The target is the ribonuclease P protein component from the Patescibacteria group, possibly a single domain of it.

Target sequence: MLPKKQRIKKGDFAELIRSGRSFYSPNLTLRAMKDNREVKTKSLMAVVVSKKVATKAVTRNFLKRRLKYALVKKSKELRNGFLIAFWLKKDLSKTKYADFEAEVVALLKQANLLNA

Starting nanobody, numbered sequentially along the chain: QVQLQESGGGLVQAGGSLRLSCTTSGFTISNADNSWFRQAPGEEREFVGAIIGGIGYTYYADSVKGRFTISRDNAKNTFYLQMNSLKTEDTAVYYCAARTDPRGPVDRPGYYSYWGQGTQVTVSS

Structure prediction before any mutation:
Amino acid sequence: MLPKKQRIKKGDFAELIRSGRSFYSPNLTLRAMKDNREVKTKSLMAVVVSKKVATKAVTRNFLKRRLKYALVKKSKELRNGFLIAFWLKKDLSKTKYADFEAEVVALLKQANLLNA
Amino acid sequence: QVQLQESGGGLVQAGGSLRLSCTTSGFTISNADNSWFRQAPGEEREFVGAIIGGIGYTYYADSVKGRFTISRDNAKNTFYLQMNSLKTEDTAVYYCAARTDPRGPVDRPGYYSYWGQGTQVTVSS
Repeated sequence: MLPKKQRIKKGDFAELIRSGRSFYSPNLTLRAMKDNREVKTKSLMAVVVSKKVATKAVTRNFLKRRLKYALVKKSKELRNGFLIAFWLKKDLSKTKYADFEAEVVALLKQANLLNA
Repeated sequence: QVQLQESGGGLVQAGGSLRLSCTTSGFTISNADNSWFRQAPGEEREFVGAIIGGIGYTYYADSVKGRFTISRDNAKNTFYLQMNSLKTEDTAVYYCAARTDPRGPVDRPGYYSYWGQGTQVTVSS
């Protein structure tokens, strides 16, 4: 679970949709922008799994938990001061976690969101 | 080479509907932000709406929200503007636009590299 302090709030999410930059992989979309409203703090995050990706709520919650877990594992390596959101494009409930995590990490690197 | 071409414009009575199409080539439509803008005579180009690449989220100007709907057909490399409950103030040249490296606000024309030629929509009372 993402800590409450690291969750994107409604108004910030709307601005991320309007002005963020997108990065694409086969199964994920990452969208990110600098958080220009505040003093440098930990990056805020959101994960999205829509009904179009998985119709059952239990499946959506499972996929959200896996994506959040991958993000928490990388939280110490994340750069501060960003709004970061992930959208899952396909039902990956039968995909090996290691492959899933590798795709998340690749997007974070592509977006230059990891500390050197 | 990236190309965009609008079609479906014309004359319609107020309260009516029109569907515009933007046929594209030279990029993967699902990995691009695809937008509609419009321009009435003597006015600046105005944002109408967009469909965000990868996620399919749609974003609309307040003046058209609830009346206009953007969709896309990835297999046909085409995105659409369904315009319902048309008003005389919707009269304009409508342009489709795309950006393949989305940076900055989706609702500003200066952040788009690729444009169609425009199609006239005229709403009569």

Every structure and outcome here is a model's prediction, plausible but untested by measurement.

## N31D in CDR1

True or false: the nanobody's N31D variant is predicted to outperform the starting design in binding the target.

False, the two are predicted to roughly tie. Asp31 rests against the target's Tyr24, as Asn31 does, and adds a salt bridge to its Lys89. The binder's Ile55 also trades target Thr29 for Ser50. The new charge pair may only repay the cost of shedding water. The starting design remains the incumbent, the best so far.

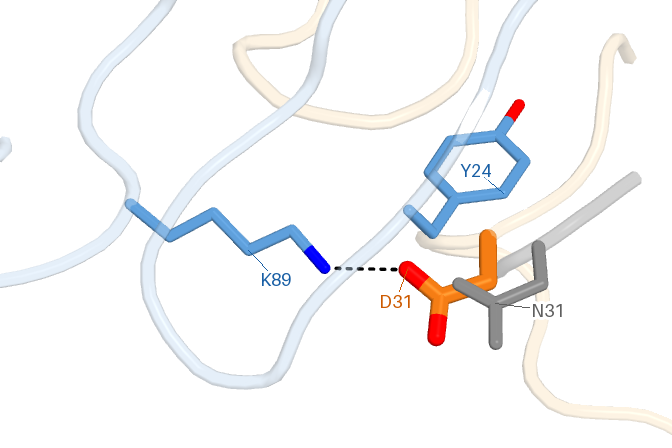
N31D beside target Tyr24 and Lys89, with the old side chain gray, the new one orange and target residues blue. Each close-up shows one of several predicted models, with close polar atoms joined by dashes; the discussion ignores those that don't recur across predictions.

## Y57N and P109R

Is the Y57N, P109R variant predicted to bind more strongly?

Yes, it appears to, and it becomes the incumbent. The smaller Asn57 keeps tyrosine's contact with target Ile17 and adds a hydrogen bond to target Trp87, while the binder's Arg103 stops leaning on target Arg21. Position 109 makes no lasting contact either way, so Asn57 is the likelier contributor, though this variant cannot separate the swaps.

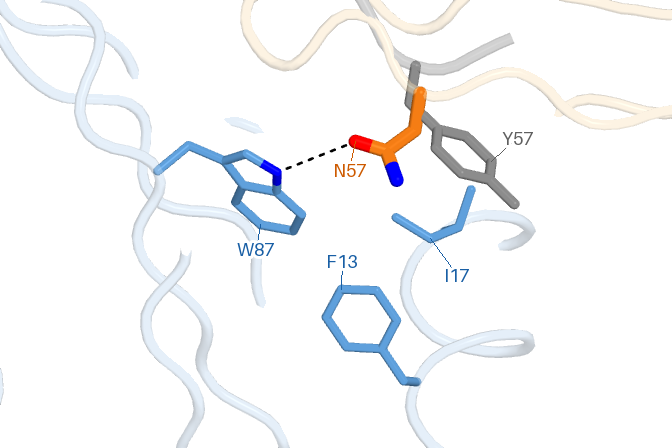
Y57N with target Phe13, Ile17 and Trp87.

## Y59E and G104W

Where does Y59E with G104W belong: stronger binder, weaker binder or no change?

Much weaker binder, by prediction, and the model cannot place it reliably. In the incumbent, Tyr59 lies against target Arg18, and Gly104 grazes target Arg18 and Ser19. Losing the aromatic surface could be responsible, as could forcing tryptophan into a loop that needs glycine's flexibility.

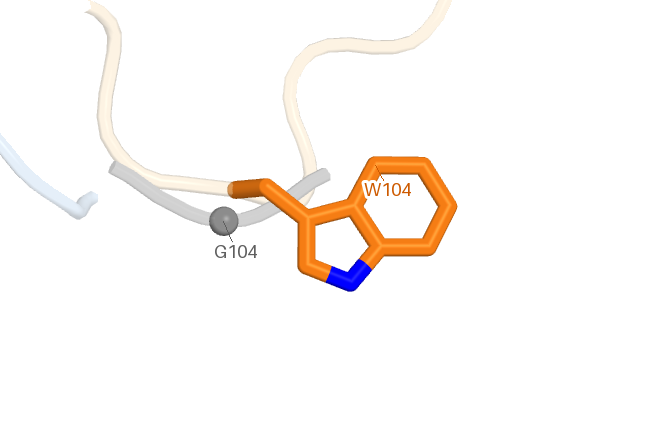
G104W, with the variant laid onto the earlier design's pose.

## V106Y and D107Y

True or false: the V106Y, D107Y variant is expected to outperform the incumbent.

False, it is expected to fall far short. Both original CDR3 residues press against target Arg18, with Val106 adding a backbone-to-backbone hydrogen bond and Asp107 a salt bridge. The tyrosines remove the negative charge and add bulk, which may be why no dependable complex emerges.

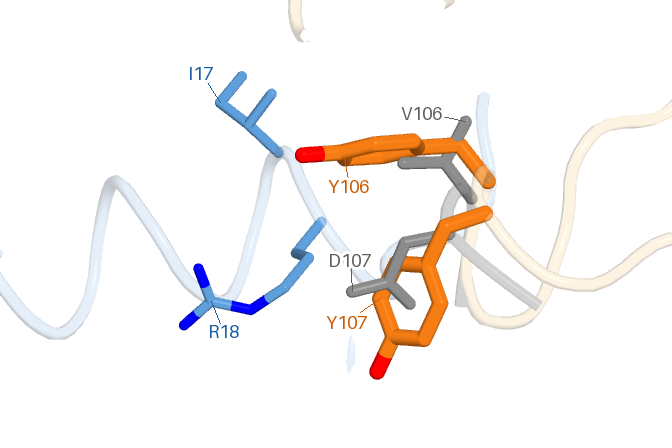
V106Y and D107Y with target Ile17 and Arg18.

## D107W in CDR3

Is D107W alone predicted to strengthen binding?

No, predicted binding is far weaker, with no settled placement. Tryptophan can stack against arginine, but it cannot replace Asp107's salt bridge to target Arg18. Since the binder keeps Val106, changing position 107 is enough to cause the loss.

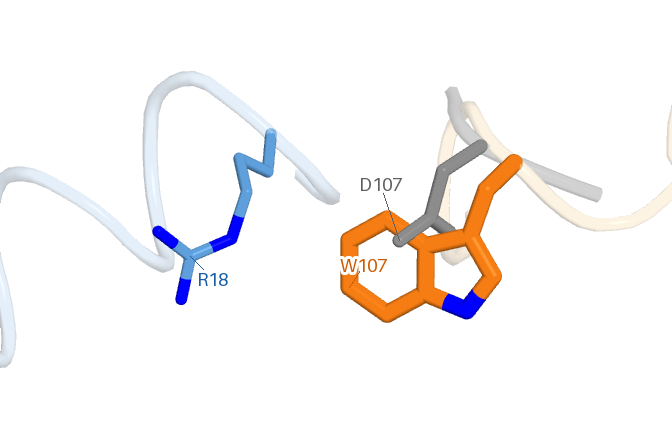
D107W with target Arg18.

## I52V in CDR2

Which bin fits I52V: stronger binder, weaker binder or no change?

Weaker binder, by a large predicted margin. Ile52 only brushes the target's Ile17 and Arg31, yet with valine, one carbon smaller, the docking becomes uncertain. Such light contacts do not explain so large a drop.

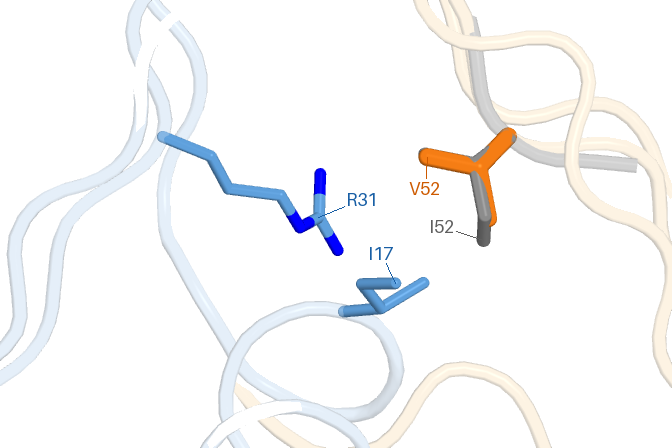
I52V with target Ile17 and Arg31.

## N57P in CDR2

True or false: N57P would beat the incumbent in modelled binding.

False, it would underperform. Pro57 sits against target Ile17 and Trp87, and the binder's Ile52 and Ile55 gain contact with target Arg31 and Lys89, respectively. However, Asn57's hydrogen bond to Trp87 disappears. The extra packing seems not to compensate, and proline may also constrain the loop.

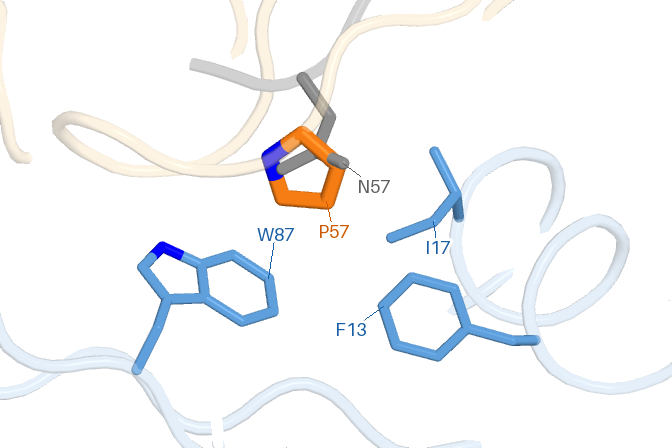
N57P with target Phe13, Ile17 and Trp87.

## S30R and N31Q

Is the S30R, N31Q variant predicted to bind more strongly?

Yes, it appears stronger, and both swaps join the incumbent. Neither new residue holds a steady contact, and Asn31's backbone hydrogen bond to target Tyr24 is lost. Elsewhere, the binder's Asn57 settles against target Trp87, and its Arg99 is no longer near the similarly charged target Arg31. The benefit may be indirect, through better packing and less repulsion, and cannot be assigned to either swap.

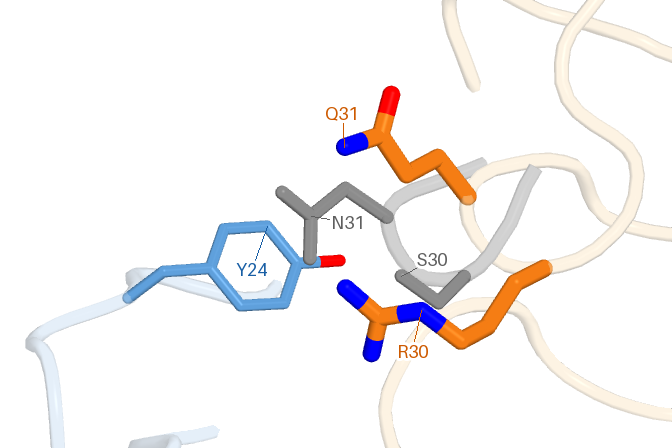
S30R and N31Q with target Tyr24.

## I52L and I55L

How does I52L with I55L sort: stronger binder, weaker binder or no change?

Far weaker binder in the model, which finds no convincing arrangement. The incumbent's Ile52 meets target Ile17, and its Ile55 lies against target Thr29 and Trp87. Leucine is similarly greasy but branches farther from the backbone, so shape probably matters at one or both positions.

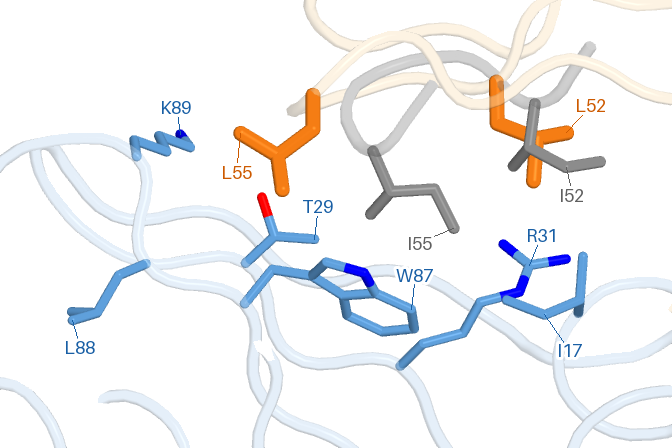
I52L and I55L with target residues including Ile17, Thr29, Arg31 and Trp87.

## I52D and G53E

True or false: the I52D, G53E variant is predicted to bind better than the incumbent.

False, it is predicted to do far worse, and its position on the target is unresolved. Ile52's hydrophobic partner, target Ile17, is a poor match for aspartate, while glutamate adds bulk and charge where Gly53 skims target Tyr24. Even on this basic protein, acids probably need a well-placed positive partner.

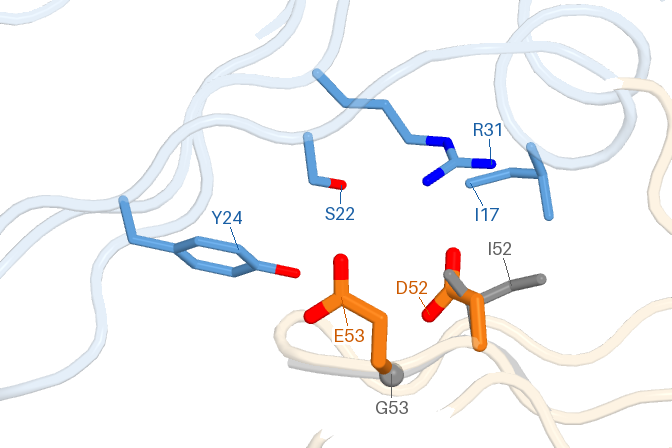
I52D and G53E laid onto the earlier design's pose, with target Ile17, Ser22, Tyr24 and Arg31.

## G104N and P105M

Is the G104N, P105M variant predicted to bind more strongly?

No, it appears to bind far more weakly. The incumbent's Pro105 rests on target Arg18, which its Gly104 just reaches. The variant docks differently, and neither new residue keeps a steady contact. Glycine allows unusual backbone angles and proline restricts them, so the pair may shape the turn that presents CDR3 to Arg18.

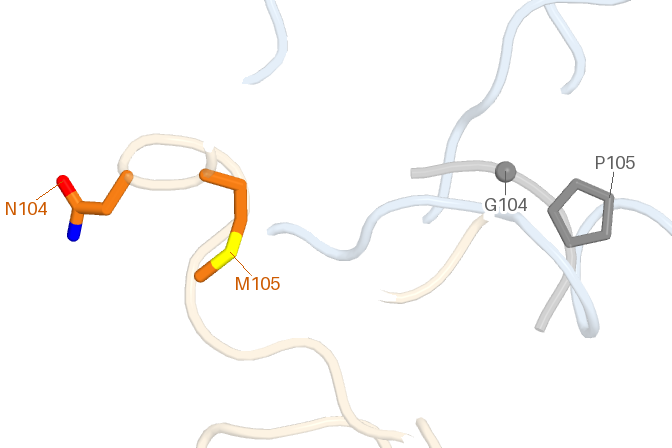
G104N and P105M, with the old binder laid onto the new pose.

## N57Y in CDR2

Where does N57Y, which restores the starting tyrosine, belong: stronger binder, weaker binder or no change?

Weaker binder, by prediction. Tyr57 reaches target Phe13 as well as Ile17 and Trp87, but lacks the hydrogen bond to Trp87. The binder also gains a Gln31 contact with target Tyr24 and an Asp101 salt bridge to target Arg21, while its Arg99 again approaches target Arg31. As with proline, added contacts seem not to replace asparagine's hydrogen bond, and renewed repulsion may contribute.

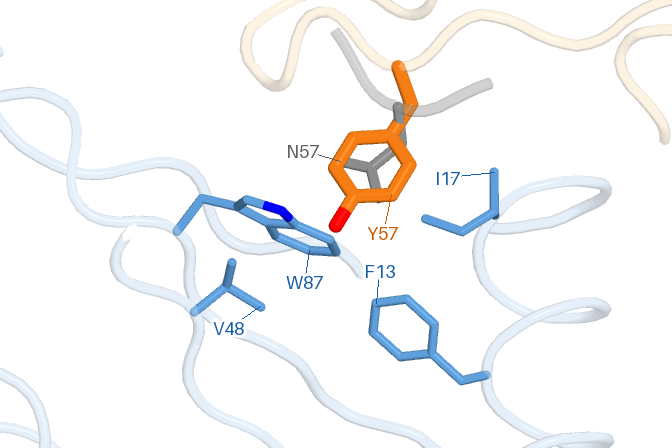
N57Y with target Phe13, Ile17, Val48 and Trp87.

## P105H and V106Y

True or false: the P105H, V106Y variant would outperform the incumbent in modelled binding.

False, it would underperform. The nanobody shifts to another pose, and both positions let go of target Arg18. His105 grazes target Arg21, while Tyr106 nestles among target Phe23, Ala32, Met33, Lys34, Phe82 and Leu113 and hydrogen-bonds to the backbone of target Ala111. One well-surrounded side chain apparently does not make up for the original grip.

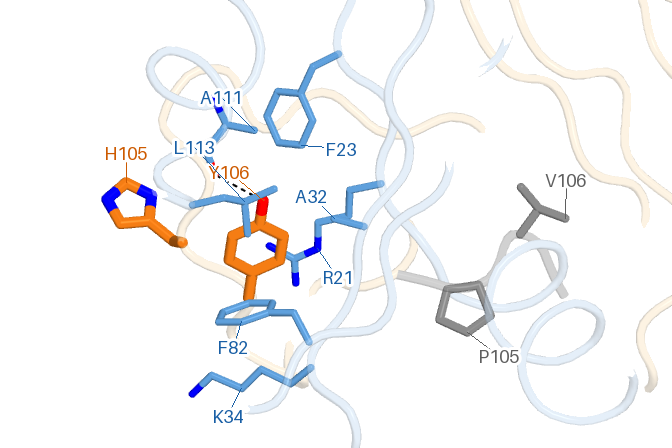
P105H and V106Y, with the old binder laid onto the new pose, near target residues including Arg21, Phe23, Phe82 and Ala111.

## R108S in CDR3

Is R108S predicted to bind the target more strongly?

No, it appears to bind more weakly. The binder's Arg108 sits near the likewise positive target Arg18, whereas Ser108 has no lasting contact. Removing a repulsion would ordinarily help, so the contacts do not explain this result. Arg108 might support the nanobody's own loop.

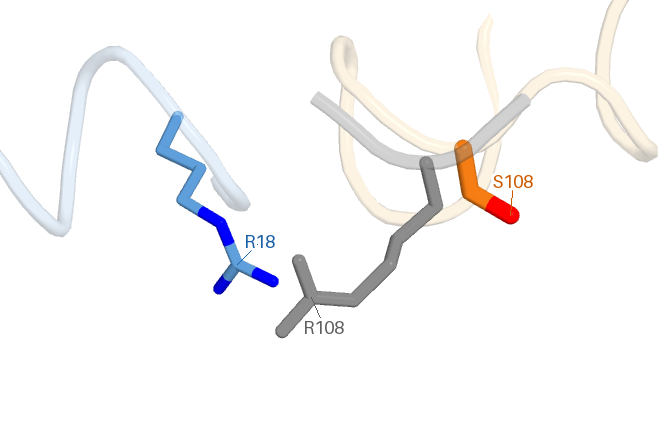
R108S with target Arg18.

## V106W and R108W

Which bin fits V106W with R108W: stronger binder, weaker binder or no change?

Much weaker binder in the prediction, with no reliable docking. Both tryptophans replace neighbours of target Arg18. Their bulk may disrupt the close approach needed for Val106's backbone hydrogen bond, and losing Arg108 may add to the cost, as it does with serine.

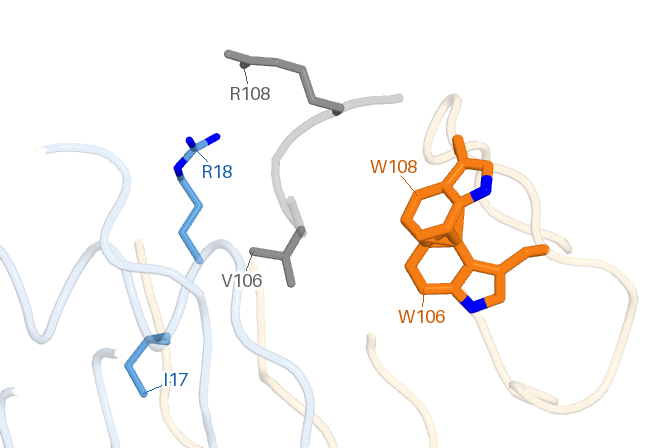
V106W and R108W laid onto the earlier design's pose, with target Ile17 and Arg18.

## D107Y in CDR3

True or false: D107Y alone is expected to outperform the incumbent.

False, it is expected to bind far more weakly, and the model cannot settle on a complex. Tyrosine, like tryptophan, is large and uncharged. Both single swaps suggest that position 107 needs the salt bridge to target Arg18, a compact side chain, or both.

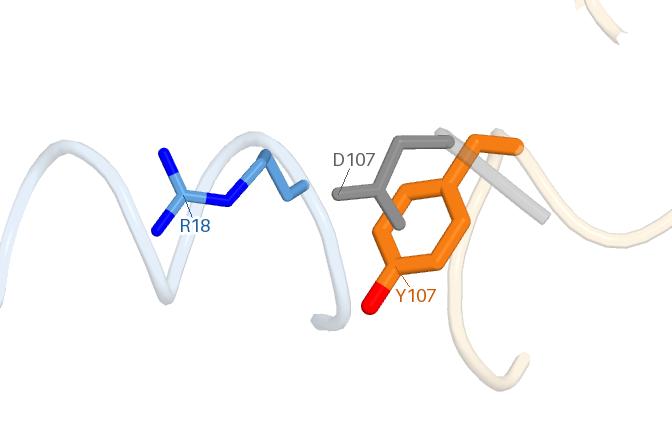
D107Y with target Arg18.

## G53A in CDR2

Is G53A predicted to bind the target more strongly?

Yes, it appears to, and it becomes the incumbent. Ala53 only brushes target Tyr24, just as glycine does, so no new contact explains the gain. The added methyl group may steady CDR2 by limiting backbone freedom while taking up little room.

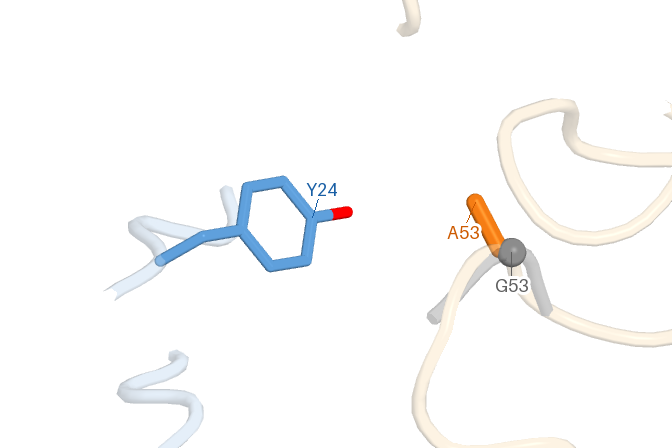
G53A with target Tyr24.

## I52Q and A53F

How does I52Q with A53F sort: stronger binder, weaker binder or no change?

Far weaker binder, as modelled, with no trustworthy placement. Glutamine brings a polar amide where Ile52 meets target Ile17, and phenylalanine may crowd the space beside target Tyr24. Either could be responsible, though every variant that replaces Ile52 fares much worse.

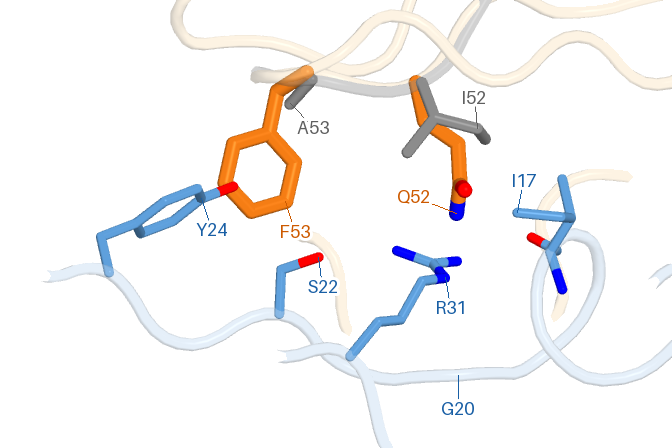
I52Q and A53F laid onto the earlier design's pose, with target residues including Ile17, Tyr24 and Arg31.

## What does this target want from a binder?

The best design carries S30R, N31Q, G53A, Y57N and P109R. It is predicted to bind far better than the starting nanobody, with a confidently modelled interface.

Final sequence: QVQLQESGGGLVQAGGSLRLSCTTSGFTIRQADNSWFRQAPGEEREFVGAIIAGIGNTYYADSVKGRFTISRDNAKNTFYLQMNSLKTEDTAVYYCAARTDPRGPVDRRGYYSYWGQGTQVTVSS

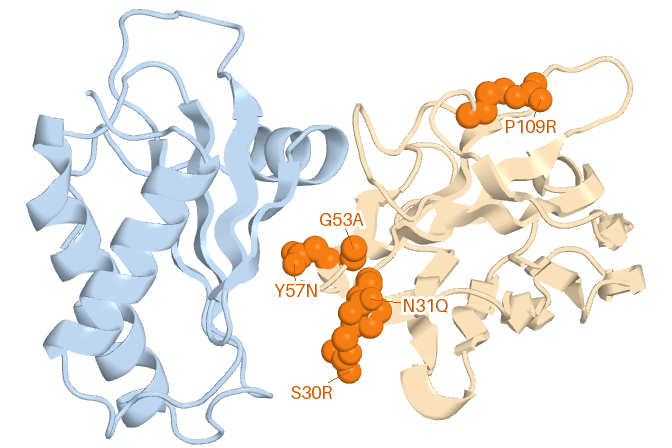
The final complex, with the target pale blue, the binder pale orange and side chains that differ from the start as orange spheres.

The predictions favor a binder that holds two neighbouring patches. On the first, CDR2 supplies closely fitted hydrophobic side chains, with Ile52 against target Ile17 and Ile55 against target Thr29 and Trp87. At binder position 57, a small asparagine that hydrogen-bonds to Trp87 does better than tyrosine or proline, and at position 53 alanine does better than glycine.

The second patch centres on target Arg18. The binder surrounds it with aromatic Tyr59, compact Pro105 and Val106, a backbone hydrogen bond from Val106 and a salt bridge from Asp107. The predictions also favor keeping the binder's Arg108 despite its charge, along with the Arg30 and Gln31 pair, whose benefit seems indirect.

They argue against replacing Ile52, disturbing the Gly104 and Pro105 pair, or putting large aromatic side chains at binder positions 104 to 108. Extra contacts elsewhere seem a poor trade for the hydrogen bond to target Trp87 or the grip on target Arg18.